Review of a minibinder against Excinuclease ABC subunit A

The target was bacterial Excinuclease ABC subunit A, and the sequence used may represent a single domain. Its site combined an N-terminal strand with a neighbouring helical surface bearing both charged and hydrophobic side chains.

Target sequence: MTLLTYVVTIPMIESFKCADTEALHEGKRIARFVNIERVALRKLRQLEIAVRLEDLRIPPQNRLELLKGRRRGQYSIRINDQWRLCFVWKDGAAFDIEIVDYHS

Starting binder, 77 residues: MKMTIEEIAEKMNLNDEEYEFLKDFMETEGIEIEDEESLEKFVRIFAADLFLRKLLKKTGRKALKGKTFTVTVALKQ

Co-folded model of the target and the binder:
Amino acid sequence: MTLLTYVVTIPMIESFKCADTEALHEGKRIARFVNIERVALRKLRQLEIAVRLEDLRIPPQNRLELLKGRRRGQYSIRINDQWRLCFVWKDGAAFDIEIVDYHS
Amino acid sequence: MKMTIEEIAEKMNLNDEEYEFLKDFMETEGIEIEDEESLEKFVRIFAADLFLRKLLKKTGRKALKGKTFTVTVALKQ
């Protein structure tokens, strides 16, 4: 029997850039997110439990990426082929969190 | 060699509800676990997610702010 032990830090998302994303996180139904609700909430929980940025590379399907251009300084993880969760990572936490439509 | 969802659930000694969460997570993400290192990394994330989900059912997010938890997972060989 192998024991894996790790520390779960406080469920902390320090700020949201988007009111709809914040409302979803608080448990409200958001019309434009209805089809991604379950996965988006899972990814938000992954941001809450991450203690290091590299934790967000697991699972690899997150496709953790440092963004360029208009979103320079932001990271994203994938919700699906259309949607991403964008955020700033600093001081061991996620800030300015926003669910973004990447195909429009 | 790819591990099945059932093999992972057995190694983690998951109950029926936890099994359904594992299945949903792996299927919606298209996750494949092919070695012990990948298994360990995934199990850490999934176990933390399970813990947080259960804790949030009992306690609101505000009450958890500032708290640190240790999550321990036992894996069968």

Every structure and binding effect described here was computed, and none was measured.

In the starting model, the binder's second helix faced target R38, R42 and K43, while its third helix lay across target Y6, R45, I49 and I58. A binder loop reached target H25 and E48, and the binder's final strand paired with the target backbone from T2 to I10. Each candidate was compared with the parent sequence, meaning the best design up to that point.

The first candidate tried E29A and K67P; binding to the target dropped sharply, per the model. Binder E29 had formed salt bridges with target R42 and K43, and binder K67 had shared a backbone hydrogen bond with target I10. The candidate could not be placed reliably, so its new contacts were unknown. Alanine lacks the charge and proline lacks a backbone NH, so either could have been responsible.

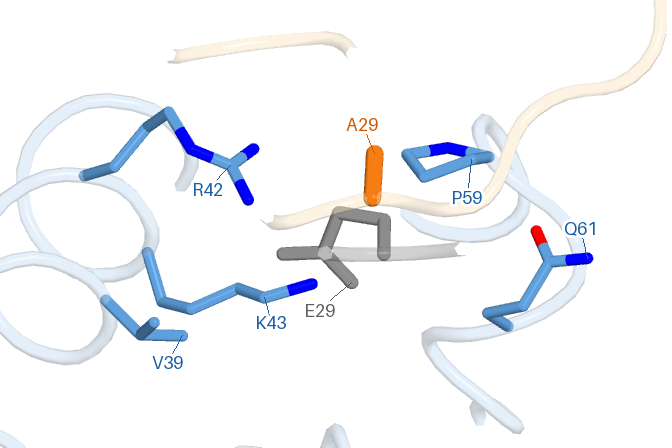
E29A beside target R42 and K43, with the old side chain in gray, the new one in orange and target residues in blue. In every panel, a dashed line is a polar contact in that particular model; the description keeps to bonds found in a majority of the models.

With I45V and K65L, the binder likely ranked above the parent sequence. In the third helix, valine kept isoleucine's contact with target I58. In the loop, lysine had rested against target M12, whereas leucine covered both P11 and M12. A nonpolar side chain plausibly suited that patch better, although neither substitution was tested alone. Both were carried forward.

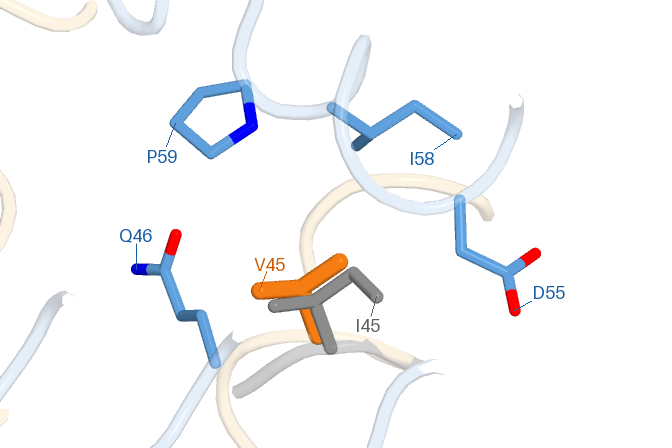
I45V with target Q46, D55, I58 and P59.

Following R61M and L75A, the complex showed greatly impaired predicted binding. Binder loop residue R61 had hydrogen-bonded to target H25, including its backbone, and formed a salt bridge with target E48. Methionine touched both but made none of those polar bonds. On the binder strand, A75 kept the backbone bond to target T2 but lost leucine's packing against target L4. The parent sequence was retained.

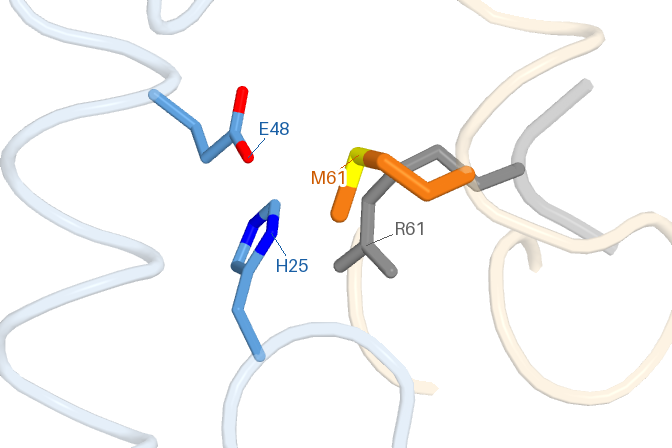
R61M with target H25 and E48.

The next candidate carried A48V and L65F, and modelled binding fell steeply. In the third helix, valine added target V8 to alanine's contacts with Y6 and I49. Binder F65 met target P11 and M12, as leucine had. Binder L52 lost contact with target E48, but the contacts did not readily explain so large a decline, and neither substitution was kept.

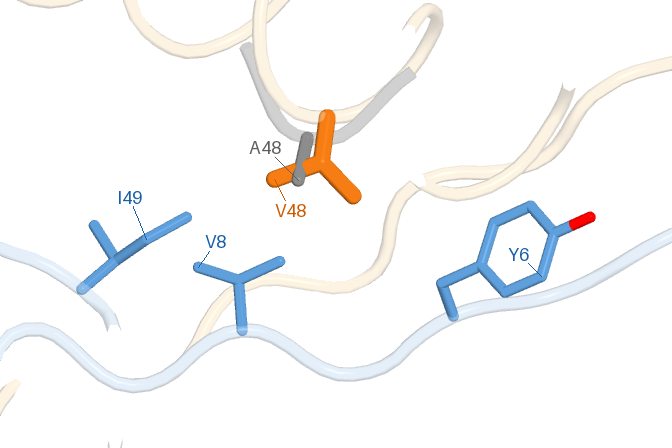
A48V with target Y6, V8 and I49.

With R61K and T72K, the candidate was predicted to rank below the parent sequence. Binder K61 preserved the salt bridge to target E48 and the packing against H25, but lost the hydrogen bonds to H25. On the binder strand, T72 had touched target L3 and hydrogen-bonded to T5, whereas lysine only leaned on T5. Lost hydrogen bonding at either position may have been the cost.

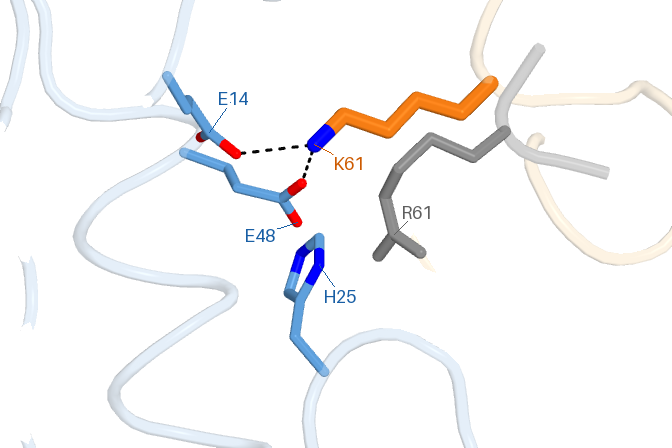
R61K with target E14, H25 and E48.

Following R53V and L55Q, computed binding improved. Binder R53, in the third helix, had held a positive charge close to target R45. Valine kept the packing without the charge, which suggested relief of repulsion. Binder position 55 made no lasting target contact as either residue, though an indirect contribution remained possible. This candidate became the parent sequence.

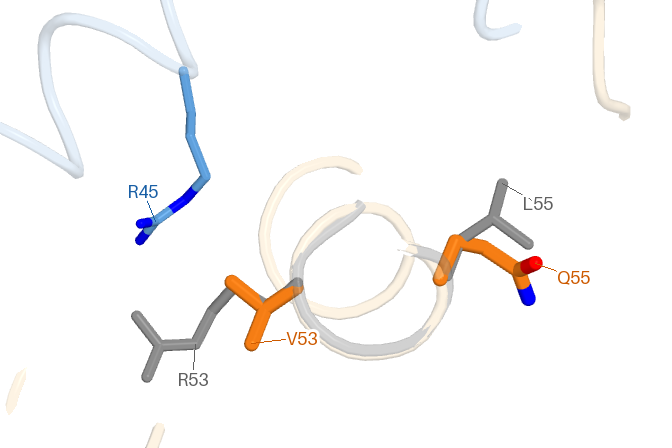
R53V and L55Q with target R45.

When F25L and L64F were tried, binding dropped markedly in the model. Binder position 25, in the second helix, still lay against target R42, and loop position 64 still met target I10. Binder R61 lost its hydrogen bond to the backbone of target H25, while binder A48 gained contact with target I49. The bulkier phenylalanine may have shifted the loop, but these small differences left the size of the drop unexplained.

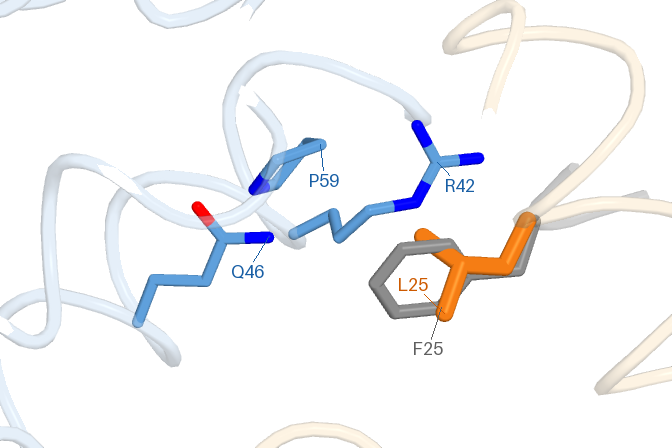
F25L with target R42, Q46 and P59.

With G30H and R61L, the binder likely ranked below the parent sequence. Binder G30, in the loop after the second helix, had made a backbone hydrogen bond to target Q61, which histidine replaced with simple packing. Binder L61 stayed against target H25 but lost the hydrogen bond to its backbone and the salt bridge to E48. Both substitutions gave up polar bonds, a plausible reason for the decline.

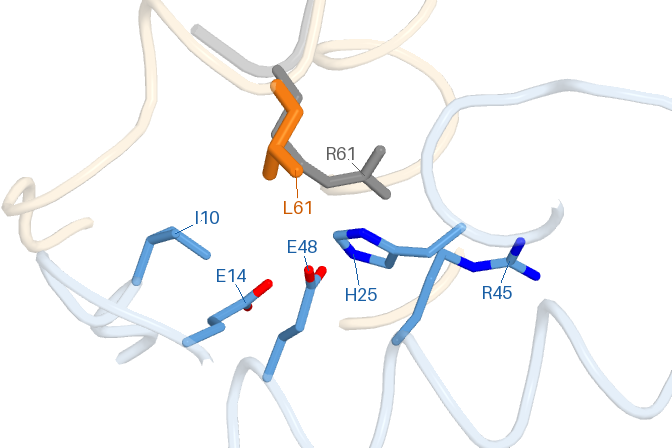
R61L with target I10, E14, H25, R45 and E48.

Following L64F and V71W, the modelled complex showed impaired binding. Binder F64 again retained leucine's contact with target I10. On the binder strand, W71 kept the backbone bond to target Y6 and the contact with V8, and added packing against Y6. The extra aromatic bulk brought no net benefit. L64F had now appeared in two weaker candidates, but never by itself.

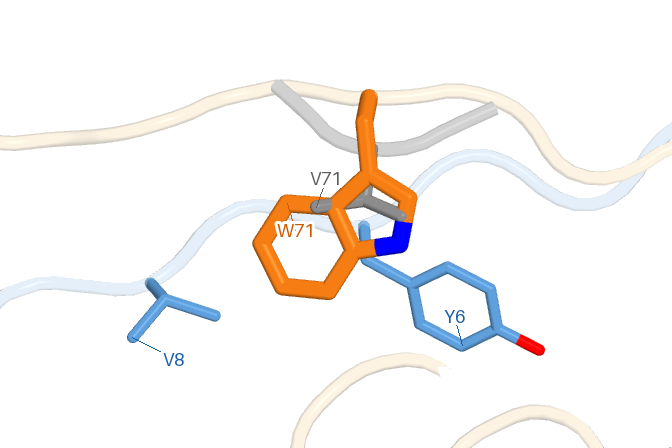
V71W with target Y6 and V8.

Another candidate tried A48I and T70I; binding to the target rose, per the model. In this parent sequence, binder A48 only grazed target V8 and I49, whereas isoleucine packed against both and against Y6. Binder position 70 remained at the fringe of target T5 and Y6. Better filling of the hydrophobic patch was a reasonable inference, though unproven, since A48V had reached the same residues in a much weaker candidate that also carried L65F. Both isoleucines were carried forward.

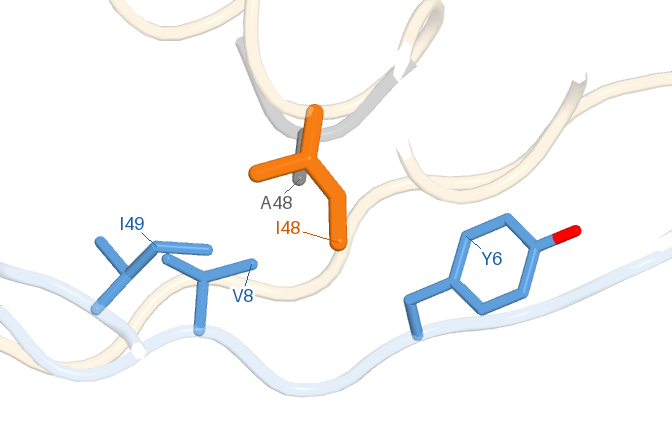
A48I with target Y6, V8 and I49.

Following E29D and Q77K, predicted binding was severely impaired. The shorter binder D29 kept the salt bridges to target R42 and K43, but its packing moved from R42 to P59. At the binder's C terminus, K77 still touched target M1 but lost glutamine's hydrogen bond to T2. Glutamate's reach, the terminal hydrogen bond or both may have mattered.

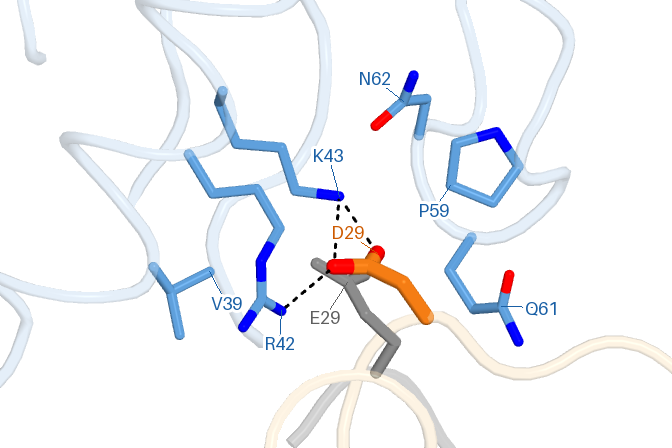
E29D with target R42, K43 and P59.

With D24Y and R61D, the binder was expected to rank far below the parent sequence. In the second helix, tyrosine exchanged salt bridges to target R38 and R42 for packing against R38 and V39. Binder D61 scarcely reached target H25 and lost arginine's hydrogen bonds and salt bridge, while putting an acid on the loop facing target E48. Charge complementarity probably suffered at both sites.

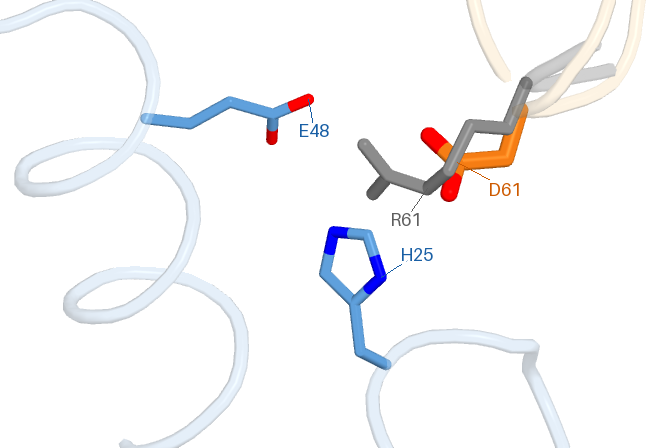
R61D with target H25 and E48.

V45F and L75F were tried next, and modelled binding dropped. Binder V45 had sat against target I58, whereas phenylalanine contacted R42, Q46 and P59 instead. Binder F75 retained the backbone bond to target T2 and the packing against L4. The ring at binder position 45 may have been too large for a spot that had accepted isoleucine and valine, although its effect was not isolated.

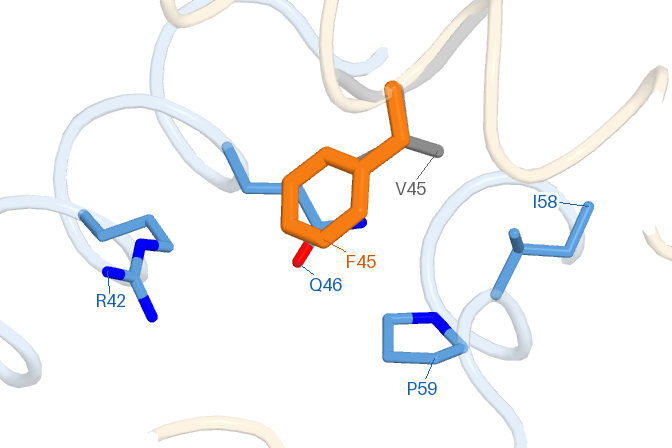
V45F with target R42, Q46, I58 and P59.

Following D49A and L64I, computed binding was much weaker. Binder D49, in the third helix, had formed a salt bridge with target R45, and binder L64 had rested on target I10. No dependable bound arrangement emerged for the candidate. Removing the partner of target R45 was a plausible cause, but a poor fit of the β-branched isoleucine could not be excluded.

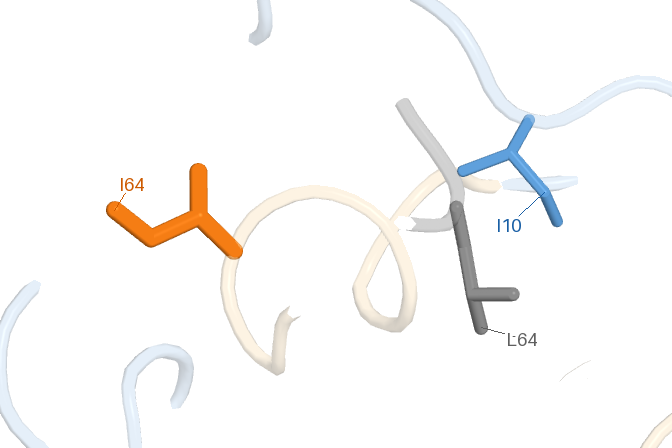
L64I laid onto the parent sequence's pose, with target I10.

With K41R and V71K, the binder likely ranked far below the parent sequence. In the third helix, arginine kept lysine's contact with target I58. Binder K71 held the backbone bond to target Y6 but lost valine's packing against that residue. Replacing a strand-favoring hydrophobic residue with a charged one beside target Y6 and V8 seemed the likelier liability.

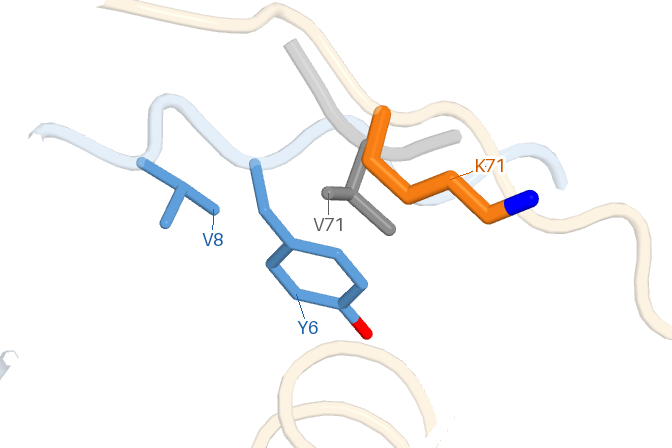
V71K with target Y6 and V8.

Following T28E and L75T, predicted binding was essentially unchanged. In the second helix, glutamate replaced threonine's hydrogen bond to target R42 with salt bridges to R38 and R42, while binder D24 lost its own bridge to R42. Binder T75 kept the backbone bond to target T2 but no longer packed against L4. The effects may have been small or may have cancelled, and the parent sequence stood.

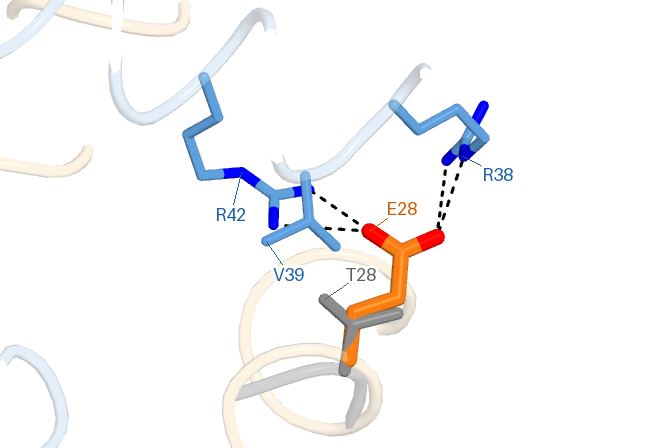
T28E with target R38, V39 and R42.

The best design was the candidate that introduced A48I and T70I on top of I45V, K65L, R53V and L55Q. It ranked far above the starting binder in predicted binding, and its interface was modelled with confidence.

Final sequence: MKMTIEEIAEKMNLNDEEYEFLKDFMETEGIEIEDEESLEKFVRVFAIDLFLVKQLKKTGRKALLGKTFIVTVALKQ

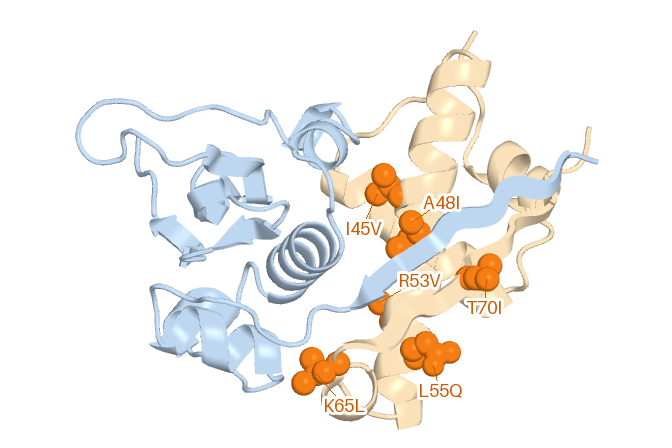
The final complex, with the target in pale blue, the binder in pale orange and side chains that differ from the start as orange spheres.

Overall, the predictions favored acidic binder residues opposite the target's basic surface: D24 against R38 and R42, E29 against R42 and K43, and D49 against R45. They also favored a neutral residue at binder position 53 and arginine at 61, bridging target H25 and E48. Every candidate that replaced that arginine fared worse, even with lysine. Because substitutions always came in pairs, these preferences remained inferences.

For packing, the favored designs used moderate aliphatic side chains: binder V45 on target I58, binder I48 on target Y6, V8 and I49, and binder L64 and L65 on target I10 and M12. They preserved backbone pairing from binder G66 to L75, with V71 against target Y6, while binder position 75 accepted threonine alongside T28E. The predictions argued against removing or shortening the interface acids, placing proline in the pairing strand or lysine at binder position 71, and introducing aromatic bulk at binder positions 45, 64, 65 or 71.